Client: Which surface does this nanobody cover on the TUDOR domain-containing protein, a hypervirulence associated protein from Fusarium?

The target sequence: MSSDEATNNFVFSNDEDRPHVDRADTIPPFFVGDKVKVLLSDGSTEGPYLVASVIPPDRCTLCHPGNHKKAKDGAVIEMAVLEAA

The starting nanobody: QVQLQESGGGLVQAGSSLRLACAATGSVSNIAIFGWYRQAPGKQRGMVAIINSGGSAEYADSVKGRFTISRDNAKNTVYLQMNSLKPEDTATYYCHALVYDEDDEYYWFYNYWGQGTQVTVSS

A model of the two together, with the target as the first chain:
Amino acid sequence: MSSDEATNNFVFSNDEDRPHVDRADTIPPFFVGDKVKVLLSDGSTEGPYLVASVIPPDRCTLCHPGNHKKAKDGAVIEMAVLEAA
Amino acid sequence: QVQLQESGGGLVQAGSSLRLACAATGSVSNIAIFGWYRQAPGKQRGMVAIINSGGSAEYADSVKGRFTISRDNAKNTVYLQMNSLKPEDTATYYCHALVYDEDDEYYWFYNYWGQGTQVTVSS
Repeated sequence: MSSDEATNNFVFSNDEDRPHVDRADTIPPFFVGDKVKVLLSDGSTEGPYLVASVIPPDRCTLCHPGNHKKAKDGAVIEMAVLEAA
Repeated sequence: QVQLQESGGGLVQAGSSLRLACAATGSVSNIAIFGWYRQAPGKQRGMVAIINSGGSAEYADSVKGRFTISRDNAKNTVYLQMNSLKPEDTATYYCHALVYDEDDEYYWFYNYWGQGTQVTVSS
């Protein structure tokens, strides 16, 4: 059942400008709240989405930015098909 | 409700190390991100380090190579190992947790903050 109303007060405190870290030799990590696009097989992109949850080491789920509705019906997405938006 | 309980702050000389810990209690399923933030007098609160549930971390440039964030998911606890401390690291350090829940259609996100622990680094 759905959680309570406090919920869409959202995510990254009052700091929209989270620092990004250049991490050599690591899997490119996405964090919850990162804005991403999905790279499609035809070379186009779909999005933007937010990373909604992370499933280690390299998978995640996505939601829509404005309302946090599950994207792709909650499908688990390989981070390898994502790029920063 | 989630409560964050910080420990490990103190007064140390430059070059010393400290380890901060923050334990989450209460309704603590699904902590997506733990973080450490700091605020010196007259400054805005700034990110020091964050870590997701899979162990991937980001750091502010000013602490890279000196600080290490880690988390123990079984204990719902986040740590900050602070090495080679400098006077510029003097601040109140705040624990942050991003907790989420989900229903059939939506994700719901909640931010929780600790009360802060003082770190003072003297030269």

Consultant: Its CDR1 and CDR2 lie against the target loop bearing P29, F31 and V32. CDR3 reaches across strand residues A52, S53, T61 and C63 to the loop from N67 to K70, and also meets the target's N-terminal stretch. Numbering is sequential along each chain, with no antibody scheme. Every structure and verdict here is computed, and none is backed by a binding experiment.

Client: With the start as the running best, what about D to L at position 103, in CDR3?

Consultant: That candidate is less likely to bind, by the model. Binder D103 has a backbone hydrogen bond to target K70, while the leucine version finds no reliable placement. Leucine has a backbone too, so that contact alone doesn't explain the result.

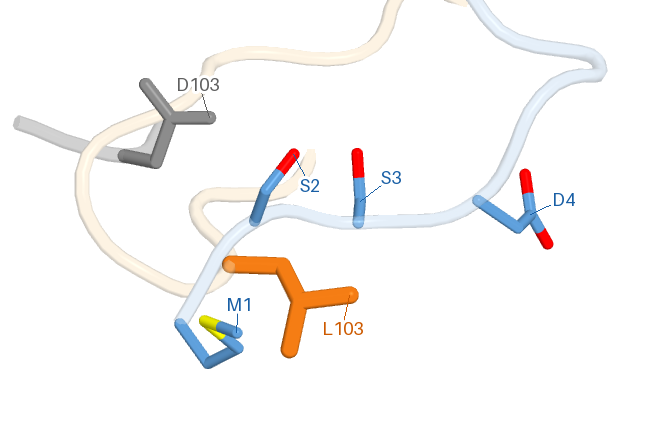
D to L at position 103, overlaid on the earlier pose near target M1 to D4, with the old side chain gray, the new one orange and target residues blue. Dashes in these pictures mark polar contacts in a single prediction; the text goes by what most predictions agree on, which may be fewer bonds.

Client: And E to D at position 102, next door?

Consultant: It is expected to hurt. Binder E102 lies against target K70 and forms a salt bridge with it; with aspartate, the docking becomes uncertain. The charge is the same, so the side chain, one carbon shorter, may simply lack the reach.

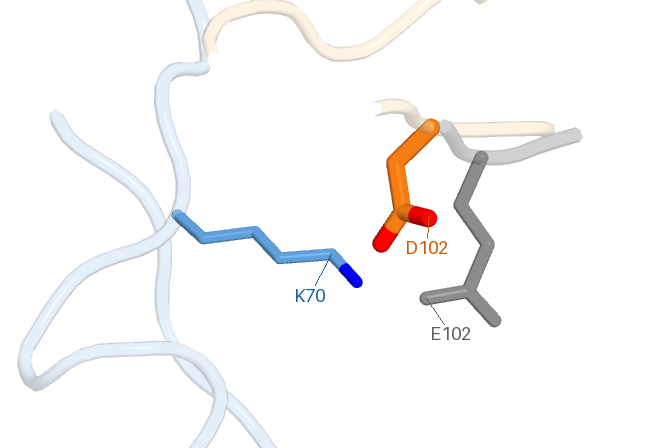
E to D at position 102, overlaid on the earlier pose beside target K70.

Client: How does D to F at position 104, in the same loop, fare?

Consultant: It comes out behind in the prediction. Binder D104 only grazes target K70, yet phenylalanine leaves the model unsure where the nanobody sits. So faint a contact offers little explanation.

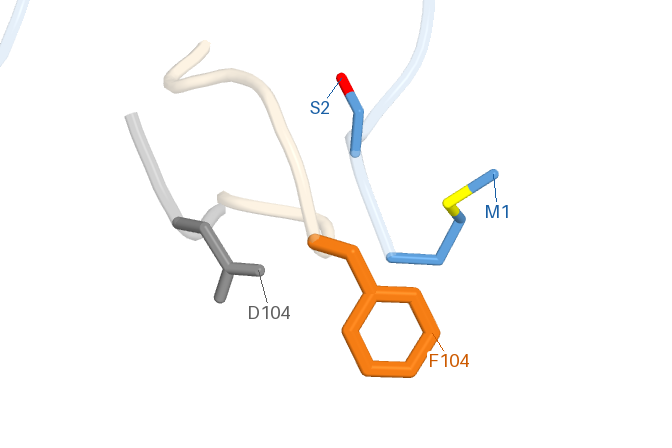
D to F at position 104, overlaid on the earlier pose near target M1 and S2.

Client: Suppose we pair I to S at position 50, in CDR2, with D to W at position 103.

Consultant: By the model, binding is less likely. Binder I50 rests on target F31, a hydrophobic pairing that small, polar serine would imitate poorly, and D103 has its backbone bond to K70. No dependable arrangement emerges with both replaced, and the blame can't be divided.

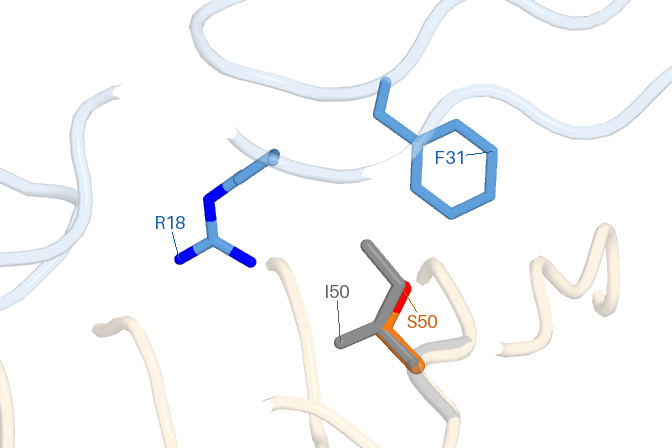
I to S at position 50, overlaid on the earlier pose near target R18 and F31.

Client: What about D to T at position 104?

Consultant: This is expected to hurt as well. The light touch on target K70 gives way to an unsettled complex. Since bulky phenylalanine and small threonine both fall behind, I infer that aspartate contributes through its charge or the loop's shape.

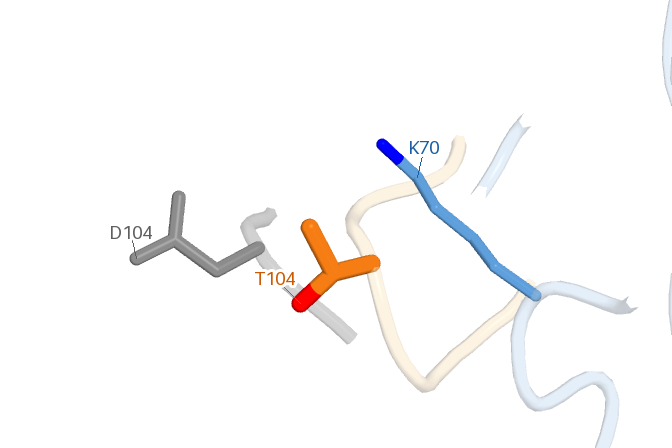
D to T at position 104, overlaid on the earlier pose beside target K70.

Client: Further along CDR3, what does Y to D at position 106 do?

Consultant: The prediction puts it behind. Binder Y106 lies against target N67 and K69, and with aspartate the model can't place the nanobody convincingly. An acid might seem suited to a lysine neighbour, but it apparently can't replace the ring's broad surface.

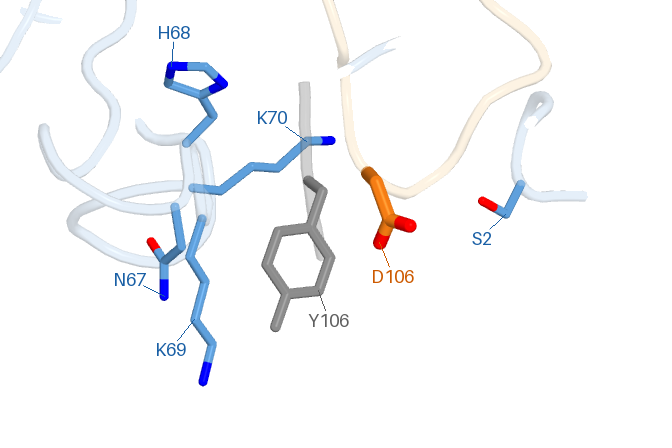
Y to D at position 106, overlaid on the earlier pose near target N67 to K70.

Client: And Y to Q at position 107?

Consultant: That change makes binding less likely, by the model. Binder Y107 nestles against target A52, C63 and K70, hydrogen bonds to T61, and pairs backbones with H68. Glutamine yields no trustworthy docking. It can hydrogen bond, but probably can't fill the space as a flat ring does.

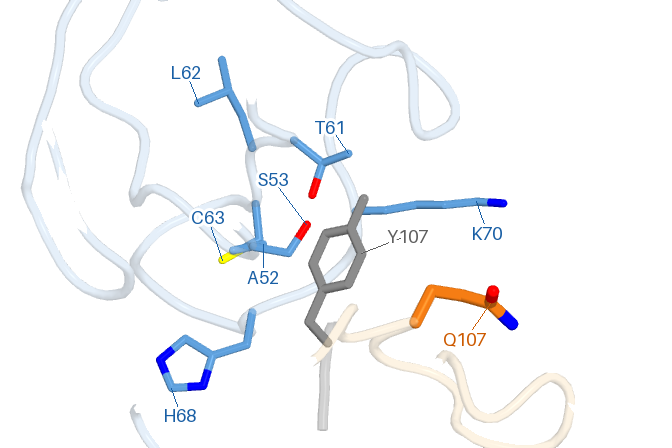
Y to Q at position 107, with target A52, T61, C63, H68 and K70.

Client: Where does E to L at position 105, also in CDR3, land?

Consultant: Behind the running best, in the prediction. Binder E105 is hydrogen bonded to target K70, backbone to backbone, and the leucine candidate's position is doubtful. Perhaps a greasy side chain suits this acidic turn poorly, but the contacts don't establish that.

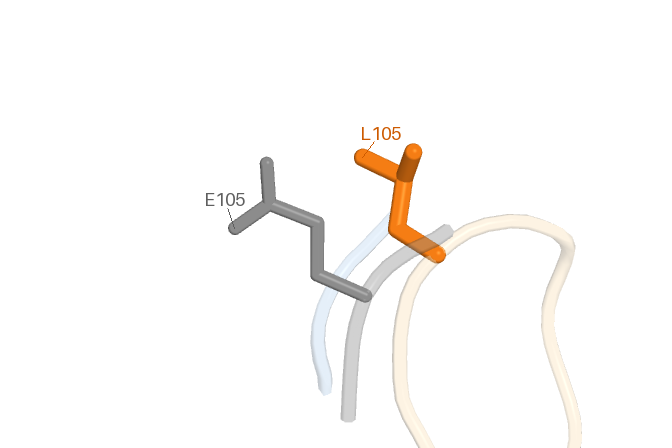
E to L at position 105, overlaid on the earlier pose, with no target residue near enough to draw.

Client: What happens with Y to A at position 106?

Consultant: It is expected to hurt, so the start remains the running best. Alanine has only a methyl group where tyrosine meets target N67 and K69, and no clear binding mode survives. That suggests the aspartate result involves the missing ring, beyond any effect of charge.

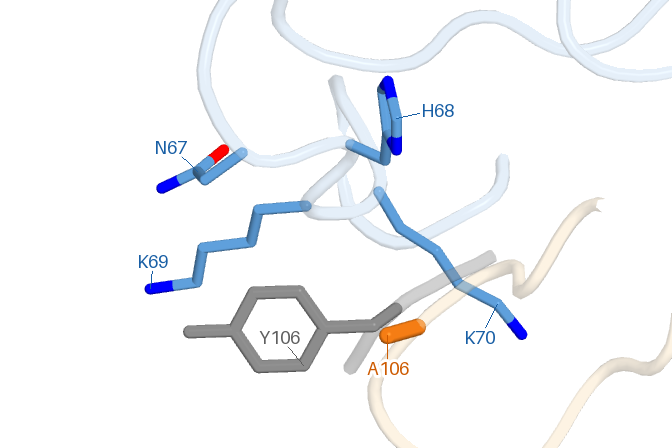
Y to A at position 106, overlaid on the earlier pose near target N67 to K70.

Client: Over in CDR2, how about S to N at position 56?

Consultant: This candidate comes out ahead in the prediction and becomes the running best. Binder S56 touches target P29, whereas asparagine settles against P28 and F31. Its longer side chain plausibly covers more of this patch of proline and aromatic rings while staying polar.

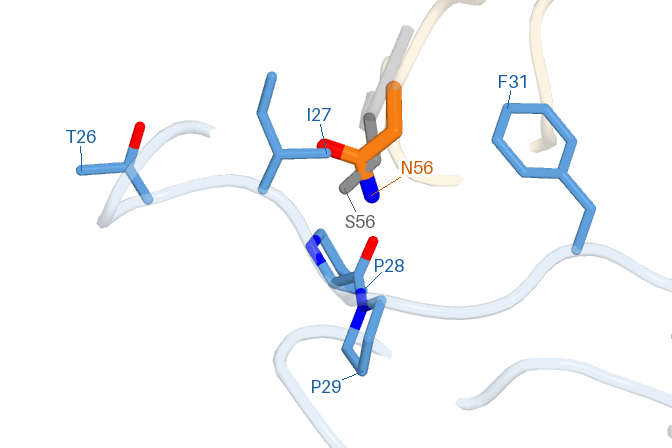
S to N at position 56, with target T26 to P29 and F31.

Client: On that background, what about N to W at position 111, in CDR3?

Consultant: The model rates it less likely to bind, so N111 stays. In the running best, that asparagine merely brushes target E5, N9 and F10. Tryptophan leans on F10, but the nanobody shifts: binder M47 loses target P19, I50 loses F12, and L98 trades F10 for V32. The new contact seems not to repay that rearrangement.

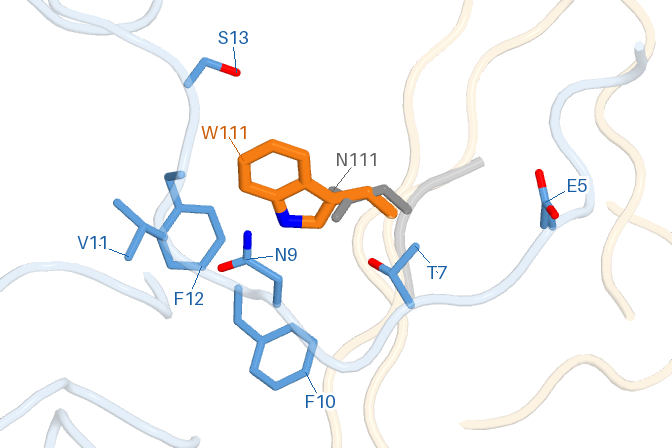
N to W at position 111, with target E5, N9, F10 and their neighbours.

Client: Take L to K at position 98 with F to H at position 109, both in CDR3.

Consultant: Together they are expected to hurt badly. Binder L98 rests on target F10, while F109 sits among F10, V32, A52 and H68, with a backbone hydrogen bond to N8. The candidate has no credible placement. Charged and polar groups probably suit this largely hydrophobic patch poorly, though neither change is assessed alone.

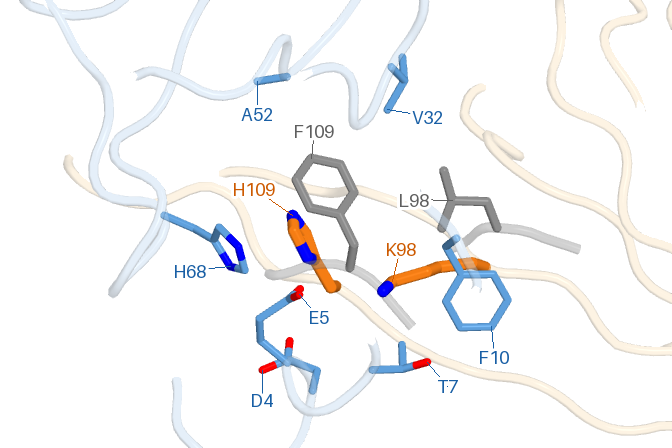
L to K at position 98 and F to H at position 109, with target F10, V32, A52 and H68.

Client: And Y to L at position 100 with W to F at position 108, in that loop too?

Consultant: The pair comes out far ahead in the prediction, and both join the running best. Binder Y100 contacts target S53; leucine keeps that and adds A52. Binder W108 touches target N8, while phenylalanine has no consistent partner. Binder L98 also gains target V32, and F109 gains C63. The smaller side chains may let CDR3 seat more snugly, but neither can be credited separately.

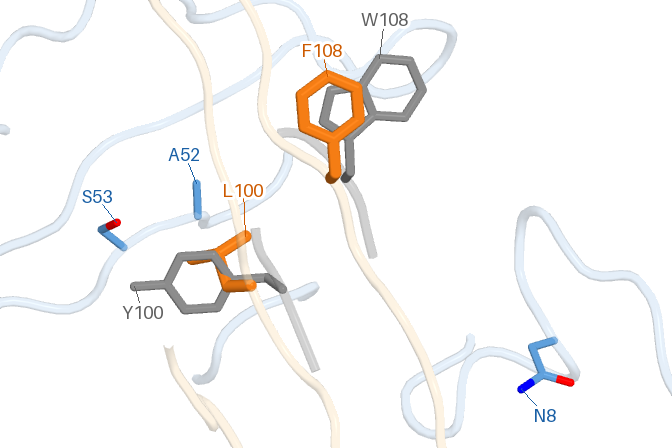
Y to L at position 100 and W to F at position 108, with target N8, A52 and S53.

Client: What of D to N at position 104 combined with Y to E at position 106?

Consultant: By the model, that candidate is far less likely to bind. Binder D104 skims target K70 and Y106 covers N67 and K69; with both changed, the docking is unresolved. Losing the charge at one and the ring at the other fits the earlier results, though their shares are unknown.

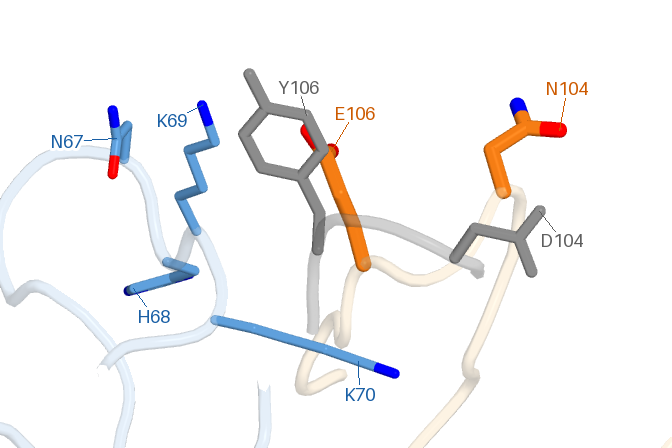
D to N at position 104 and Y to E at position 106, overlaid on the earlier pose near target N67 to K70.

Client: And Y to L at position 106, by itself?

Consultant: It falls behind in the prediction, so tyrosine stays. Leucine keeps the contact with target K69 but loses N67. Hydrophobic bulk seems to do only part of the job, with the longer ring spanning both residues.

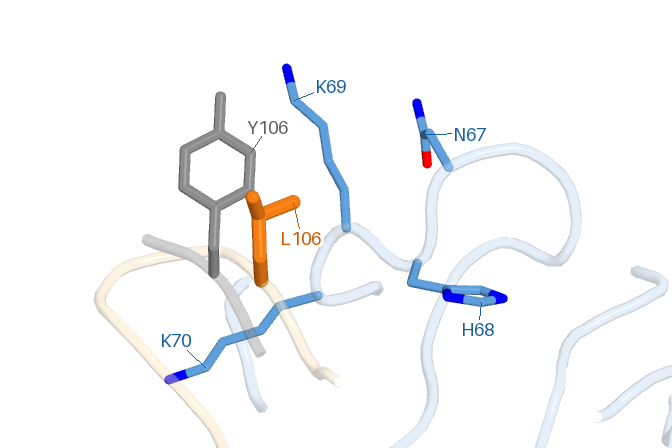
Y to L at position 106, with target N67 to K70.

Client: In CDR2, what does E to R at position 58 do?

Consultant: It is expected to help, and is carried forward. In the running best, binder E58 forms a salt bridge with target R18 and touches P19 and F31. Arginine keeps F31, bridges to D34 instead, and hydrogen bonds to the backbone of P29. The nanobody shifts, bringing binder N56 back onto target F31 and taking I33 off V32. The charge reversal probably works because arginine can reach an acidic partner and a backbone carbonyl together.

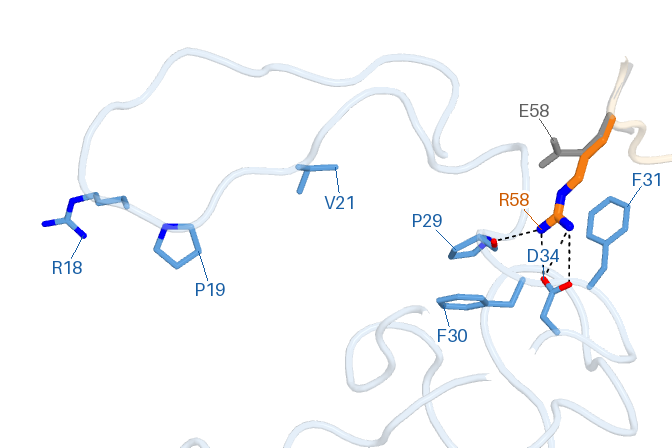
E to R at position 58, with target R18, P19, P29, F31 and D34.

Client: Which design is best overall?

Consultant: The one carrying N56, R58, L100 and F108. It comes out far ahead of the start in the prediction, with a confidently modelled interface in which N56 also hydrogen bonds to the backbone of target T26.

Its sequence: QVQLQESGGGLVQAGSSLRLACAATGSVSNIAIFGWYRQAPGKQRGMVAIINSGGNARYADSVKGRFTISRDNAKNTVYLQMNSLKPEDTATYYCHALVLDEDDEYYFFYNYWGQGTQVTVSS

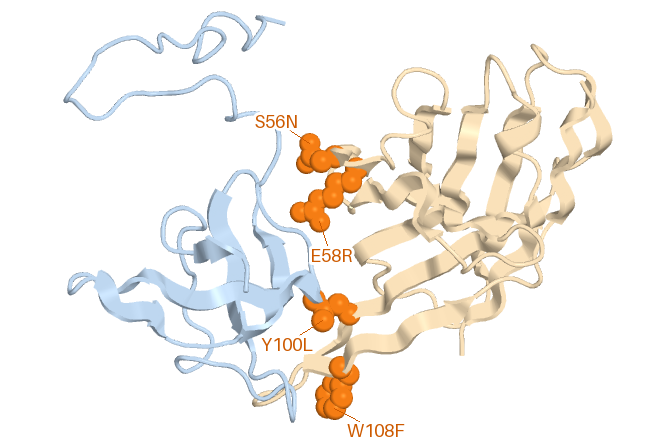
The whole final complex, with the target pale blue, the binder pale orange and the side chains that differ from the start as orange spheres.

Client: So what does this target want from a binder?

Consultant: The predictions favor surrounding target F31 with binder I33, I50 and N52, plus an amide at 56 and a long, positive side chain at 58 that reaches target D34. Over target V32, A52 and C63, they favor hydrophobic L98, L100 and F109, with L100 supported only alongside F108. Against the target's N67 to K70 loop, they favor tyrosines at 106 and 107, glutamate at 102 for the K70 salt bridge, and the acidic residues at 103 to 105 left in place.

They argue against shortening E102, replacing those acids with hydrophobic residues, giving up either tyrosine ring, making 98 and 109 polar together, or putting tryptophan at 111.